Nanobody variants against an EthD domain-containing protein

Target, an EthD domain-containing protein from Chloroflexota: MIKTIALAHRKPGLTREEYSKYWLETHAPLAARLIPYVKRYVQNHFVEVPGMEYEGDGIVEMWYDDIQSWQKSRDVVMSNKELAMDAANFVKMKAGNFWVVEEHVILDKMNKK

Starting nanobody, numbered sequentially along the chain: AVQLQASGGGFVQPGGSLRLSCAASGFTVNDYSMGWFRQAPGKEREFVSSIGPKDDVTNYADSVKGRFTISRDNSKNTVYLQMNSLRAEDTATYYCAKGIPFLFSWNVDYWGQGTQVTVSS

Predicted starting complex, target first:
Amino acid sequence: MIKTIALAHRKPGLTREEYSKYWLETHAPLAARLIPYVKRYVQNHFVEVPGMEYEGDGIVEMWYDDIQSWQKSRDVVMSNKELAMDAANFVKMKAGNFWVVEEHVILDKMNKK
Amino acid sequence: AVQLQASGGGFVQPGGSLRLSCAASGFTVNDYSMGWFRQAPGKEREFVSSIGPKDDVTNYADSVKGRFTISRDNSKNTVYLQMNSLRAEDTATYYCAKGIPFLFSWNVDYWGQGTQVTVSS
Repeated sequence: MIKTIALAHRKPGLTREEYSKYWLETHAPLAARLIPYVKRYVQNHFVEVPGMEYEGDGIVEMWYDDIQSWQKSRDVVMSNKELAMDAANFVKMKAGNFWVVEEHVILDKMNKK
Repeated sequence: AVQLQASGGGFVQPGGSLRLSCAASGFTVNDYSMGWFRQAPGKEREFVSSIGPKDDVTNYADSVKGRFTISRDNSKNTVYLQMNSLRAEDTATYYCAKGIPFLFSWNVDYWGQGTQVTVSS
């Protein structure tokens, strides 16, 4: 199983609240419907912590069975004009803000009793 | 060896037009996402336009939409950027890029060396 990680930067002129609302309420249902082969889709909305400054405005994570599944998904997503047009409403396109990783869970106490 | 050779920059008056070319070797441009980025002095490199593999899905930054057109000529293994209605704020070095976009992101494999566009009265 592999995972993609992307760091998003909000479109100039949006507040953080406007960006987060659009991403969760408008973009998320569209992306979940249109992105094929994804097994898990998680949006990480940055939390304000006194004394902390962040690069960007959020992190999206997606899980795929393997690299080939991700490559097929990428080909469909790259051809999808509706996704591209919707993304342009709340994020700006950037280079160097996307990674493909192998996830290793070292400790997981979230669902055990 | 992958190479990207950008050309076609120059001096132009506001309202003028230029066509940039990015000639590629070492790979087939139709098999990858190709794009143009630009960088003005003291600013970060910003996305301008992209064209997807095979299906010609194009994307544009809001600042250039309606004025710039990206295209591909497979017989010449070349990507073009037609820039119309140029403005002073379009002044920058323009870079051709070969990369792997996903969602709102690019992982750029190769950058061209860039071609200078200067819009000045």

None of these binders was made or assayed; all structures and binding effects are predictions.

Round 1 made the replacement F104A in the binder's CDR3, and predicted affinity decreased. F104 had rested against target strand residues V60 and V91, whereas the alanine variant could not be placed reliably on the target. A methyl group was probably too small to cover this hydrophobic patch. The starting design remained the running best.

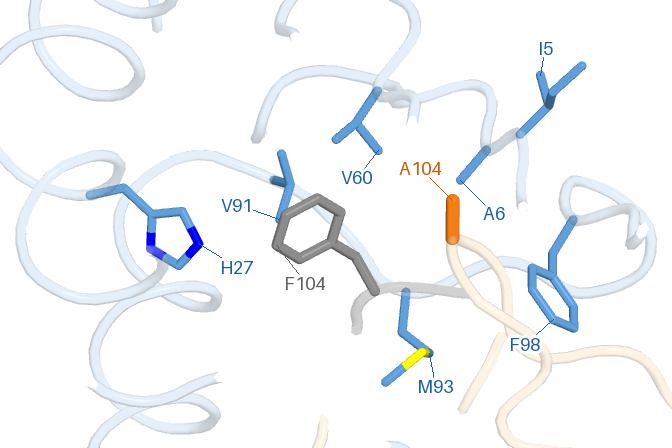
F104A laid onto the earlier pose near target V60 and V91, with the old side chain in gray, the new one in orange and target residues in blue. Only one of the repeated predictions is pictured each time, with dashes for its possible hydrogen bonds; only those that persist from model to model count as bonds in the text.

Round 2 tried N59V in CDR2, which left predicted affinity about the same. N59 had only grazed target A84, and valine made no lasting contact, so this position seemed to contribute little. Binder F102 also lost its contact with target T4. The replacement was not kept.

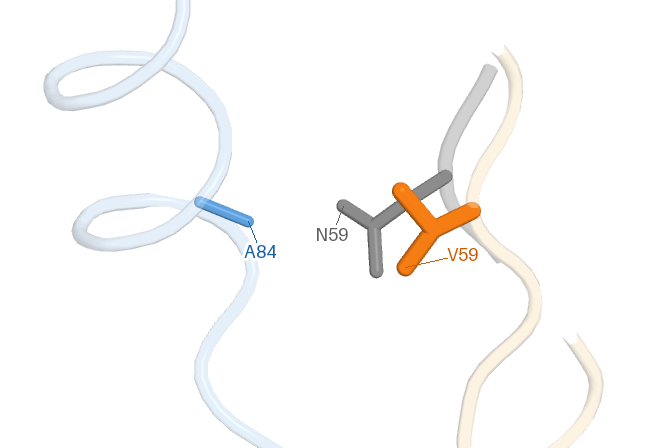
N59V beside target A84.

In round 3, V57I in CDR2 made no appreciable difference to predicted affinity. Valine had touched target S79, and the larger isoleucine reached N80 and K81 as well. Extra hydrocarbon against these polar residues apparently offered little, and V57 stayed.

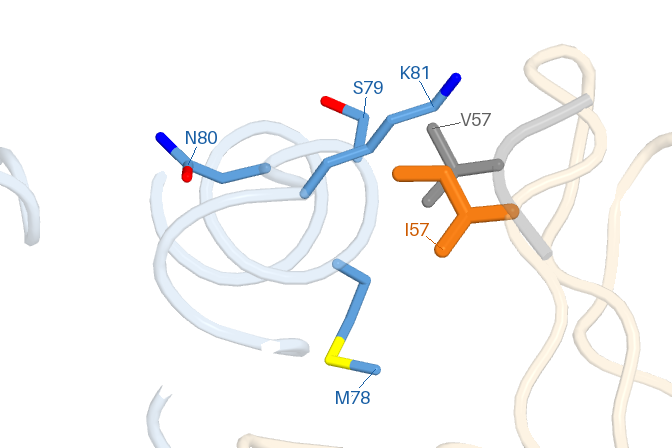
V57I with target S79, N80 and K81.

Round 4 introduced F104D in CDR3, which was expected to reduce affinity. The ring that had lain against target V60 and V91 was gone, and no dependable binding mode emerged. Burying a carboxylate among nonpolar side chains is costly, which plausibly compounded the loss. F104 was retained.

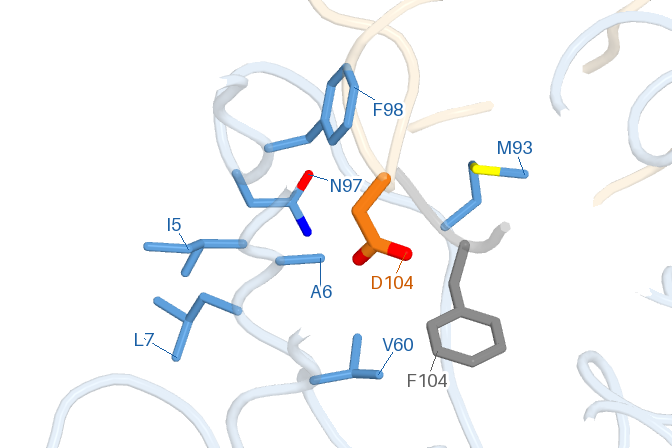
F104D laid onto the earlier pose near target A6, V60 and M93.

With F102M in CDR3, round 5 left predicted affinity essentially unchanged. Methionine kept the contacts with target W70, R74 and F98 but gave up T4, M62 and V77. Its neighbours lost some contacts and gained others, with binder L103 reaching target L83 and binder F104 reaching target W23. A flexible hydrophobic side chain and some adjustment of the loop may have made up for the ring. The running best did not change.

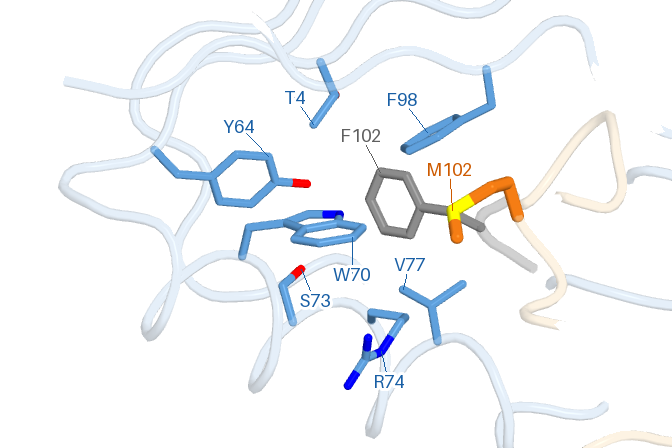
F102M among target W70, R74, V77 and F98.

Round 6 tested S105F in CDR3, and predicted affinity held about level. Serine had hydrogen-bonded to target N97 and lain against N97 and F98. Phenylalanine lost the bond but extended to target A6, L7, A8 and V60. Among other shifts, binder F102 left target T4 and W70, and binder E44 came close to the like-charged target E55. Gains and costs may have cancelled, and S105 stayed.

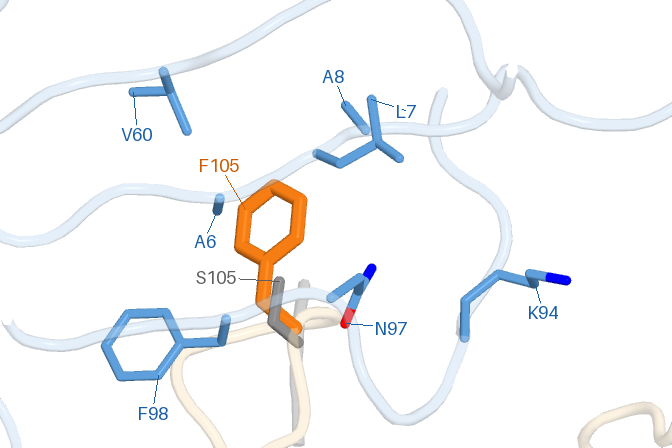
S105F with target A6, L7, A8, V60, N97 and F98.

The CDR3 replacement W106L decreased predicted affinity in round 7. Tryptophan had covered target M93 and A95 while its backbone hydrogen-bonded to those of target K94 and G96. The leucine variant had no trustworthy pose and was dropped. A branched aliphatic side chain may be a poor substitute for a flat ring here.

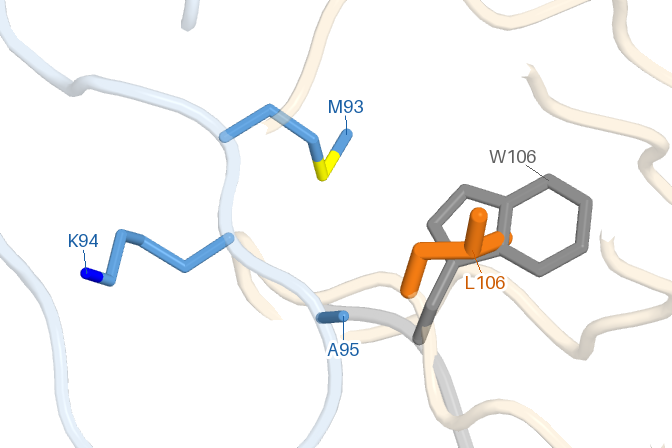
W106L near target M93, K94 and A95.

Round 8 tried W106F at the same position, and predicted affinity increased. Phenylalanine kept the contact with target M93 and the backbone bond to K94, while losing the interactions with A95 and G96. Binder F104 gained a contact with target W23 and a backbone hydrogen bond to target N97, although binder F102 lost target T4. The smaller ring may have let the loop settle more favorably. This variant became the running best.

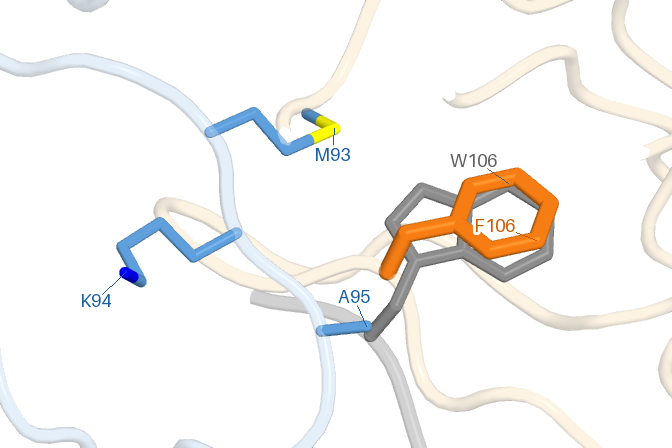
W106F near target M93, K94 and A95.

In round 9, F104P in CDR3 caused a large decrease in predicted affinity. In the running best, F104 sat among target A8, W23, V60, A87, F90 and V91, and its backbone bonded to target K94 and N97. The proline variant could not be positioned with confidence and was discarded. Proline lacks both the aromatic ring and the backbone NH, and its rigidity probably distorted the loop too.

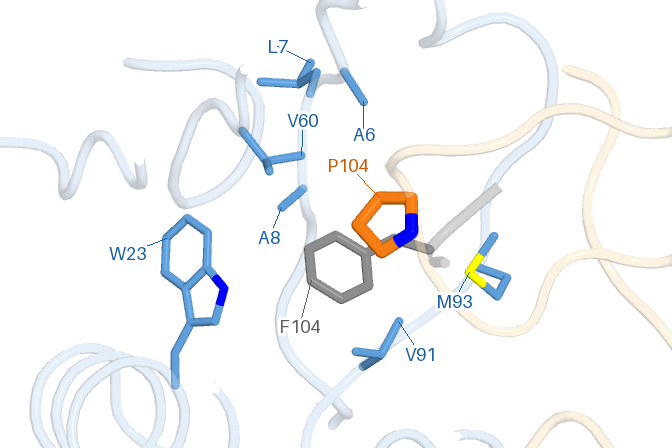
F104P among target A8, W23, V60 and V91.

Round 10 made the CDR3 replacement I100F, which was expected to enhance affinity. Isoleucine had touched only target R74 in the running best, whereas phenylalanine spanned W70, R74 and M78 along one helix face. Hydrogen bonds around binder F104 and S105 rearranged, with those to target N97 lost. Broader coverage of the helix likely outweighed that loss, and I100F joined W106F in the running best.

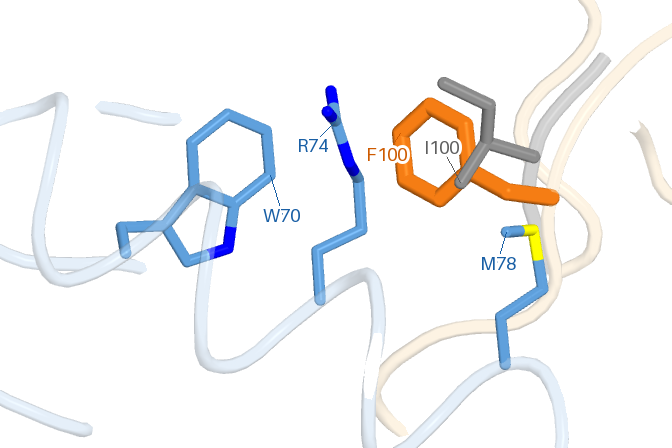
I100F against target W70, R74 and M78.

G99N in CDR3 followed in round 11, and predicted affinity decreased sharply. Glycine had made no persistent target contact, and the variant gave no reliable complex, so contacts did not explain the result. The loop may need glycine's small size or backbone freedom at its base. G99 was retained.

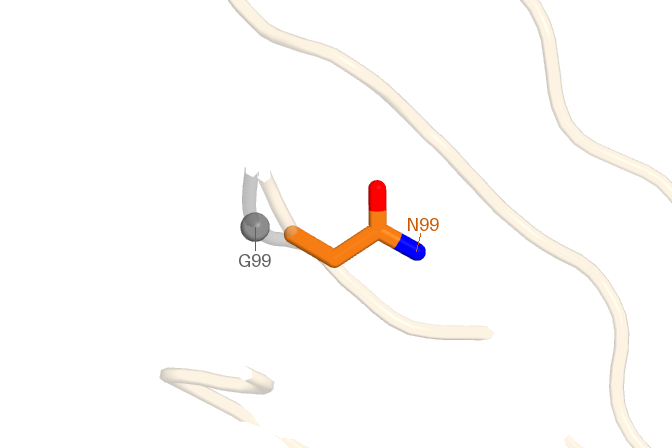
G99N laid onto the earlier pose, with no target residue close enough to draw.

Round 12 introduced P101S in CDR3, and predicted affinity increased. Proline had rested on target M78, while serine only brushed R74, M78 and M93. Target K94 also lost its salt bridge with binder E44 and a hydrogen bond from binder S105. These changes did not account for the gain, though relief of proline's backbone constraint might. P101S was carried forward with I100F and W106F.

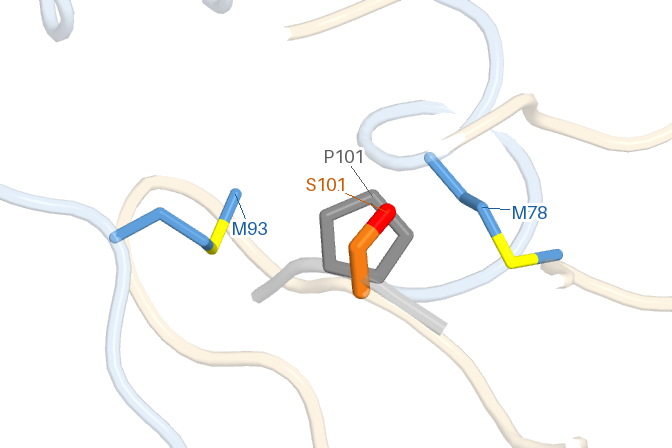
P101S near target M78 and M93.

In round 13, F104L in CDR3 was expected to reduce affinity greatly. Phenylalanine had contacted target A6, A8, V60 and V91 and formed a backbone bond with K94; leucine kept only V91. A new contact between binder S33 and target M78 evidently did not compensate. Hydrophobicity without the ring's reach and shape seemed insufficient, and F104 stayed.

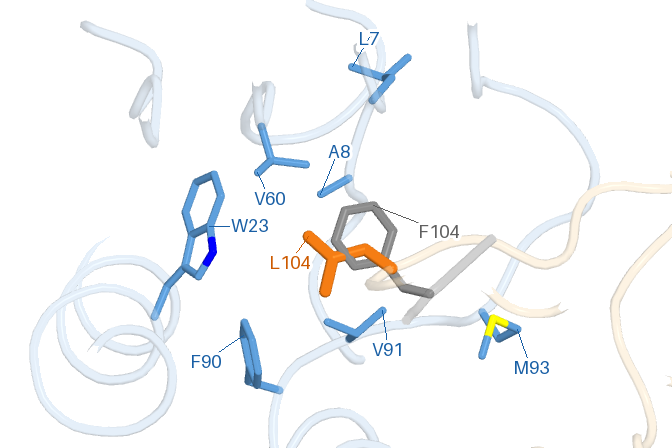
F104L among target A8, V60 and V91.

Round 14 tested F102W in CDR3, which decreased predicted affinity. Tryptophan preserved the contacts with target M62, R74, V77 and F98 and added Y64, W70 and S73, but binder N107 lost its hold on target F98. The added contacts did not explain the decrease; the bulkier indole may have strained the fit of the loop. The replacement was set aside.

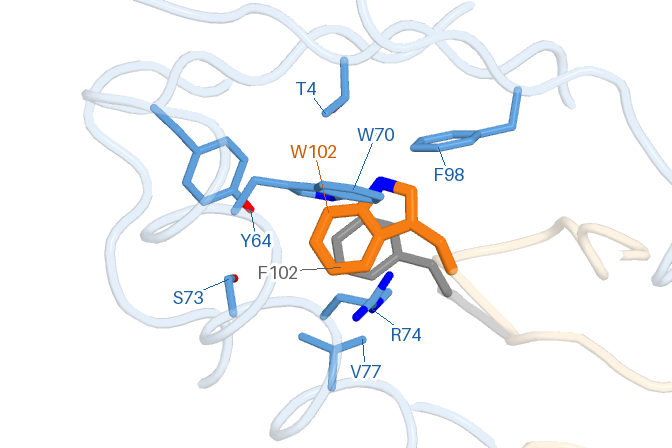
F102W among target Y64, W70, S73, R74 and F98.

With V57K in CDR2, round 15 brought a steep decrease in predicted affinity. Valine had lain against target S79 and K81, whereas lysine left both for M85. A positive charge close to target K81 was plausibly repelled, a problem that neither valine nor isoleucine would face. The running best kept V57.

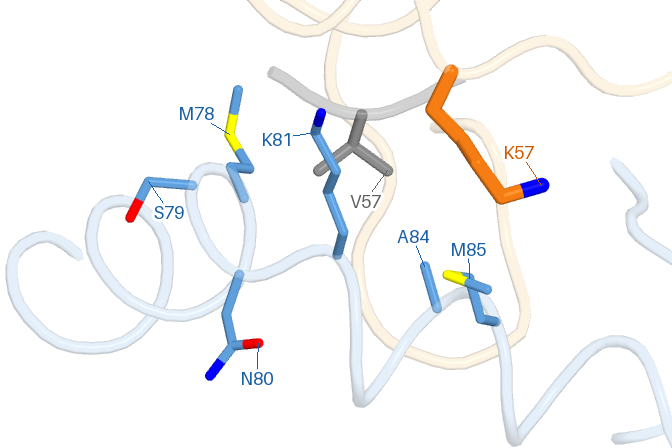
V57K with target S79, K81 and M85.

Round 16 tried F106Y in CDR3, and predicted affinity decreased by a wide margin. Tyrosine made backbone bonds to target K94 and G96, and binder S105 gained hydrogen bonds, but the ring's contact with target M93 disappeared. The added hydroxyl may have pushed the ring off the methionine, a loss that extra polar bonds apparently could not repay. F106 stayed.

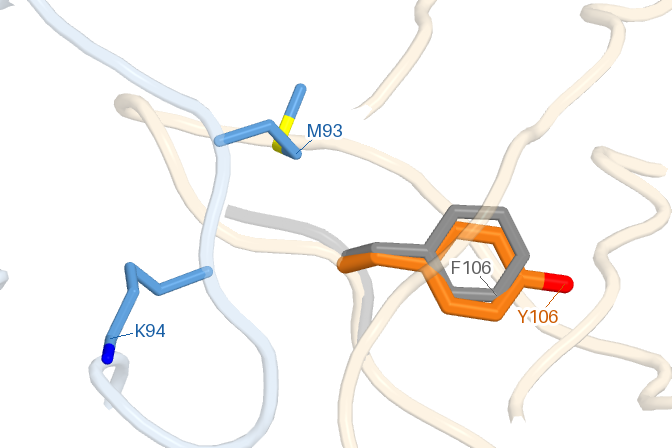
F106Y beside target M93 and K94.

In round 17, K54N in CDR2 had no clear effect on predicted affinity. Neither side chain engaged the target consistently, which suggested that the charge mattered little there. The replacement was not adopted.

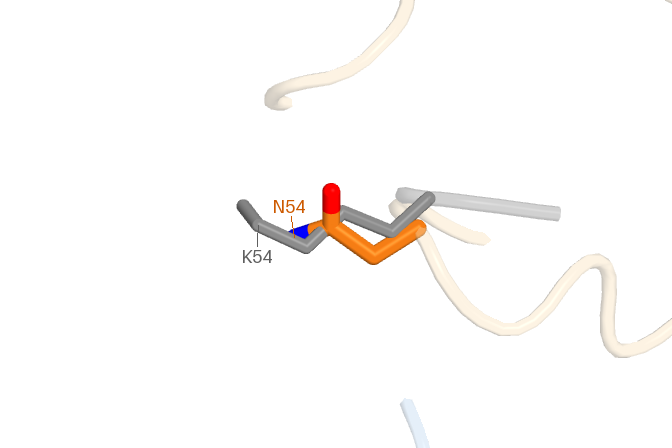
K54N, with no target residue close enough to draw.

The best design overall carried I100F, P101S and W106F. Its predicted affinity was far higher than that of the starting nanobody, although its interface was modelled with only moderate confidence.

Final sequence: AVQLQASGGGFVQPGGSLRLSCAASGFTVNDYSMGWFRQAPGKEREFVSSIGPKDDVTNYADSVKGRFTISRDNSKNTVYLQMNSLRAEDTATYYCAKGFSFLFSFNVDYWGQGTQVTVSS

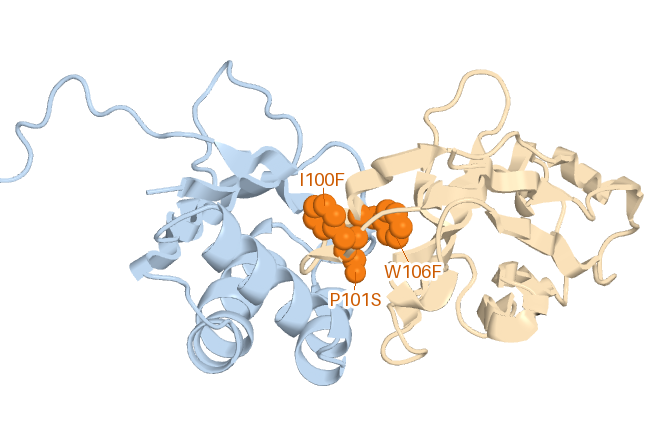
The whole final complex, with the target in pale blue, the binder in pale orange and side chains that differ from the start as orange spheres.

Against this target, the predictions favored an interface carried by hydrophobic CDR3 side chains, especially plain phenyl rings. Binder F104 belonged against target strand residues A6, A8, V60 and V91, binder F106 on target M93, and binder F100 along the target helix at W70 and R74. Backbone bonds from positions 104 and 106 to target K94 accompanied this packing. Position 102, facing target R74 and F98, accepted phenylalanine or methionine, while L103 added hydrophobic contacts but was never varied. Glycine at 99 and serine at 101 were preferred, probably for loop shape, and position 57 suited valine or isoleucine. Positions 54, 59 and 105 tolerated the one replacement tried at each.

The predictions argued against alanine, aspartate, proline or leucine at 104, leucine, tyrosine or a return to tryptophan at 106, tryptophan at 102, asparagine at 99 and lysine at 57. They appeared to favor well-fitted nonpolar rings on a loop free to seat them over extra bulk or a longer list of contacts.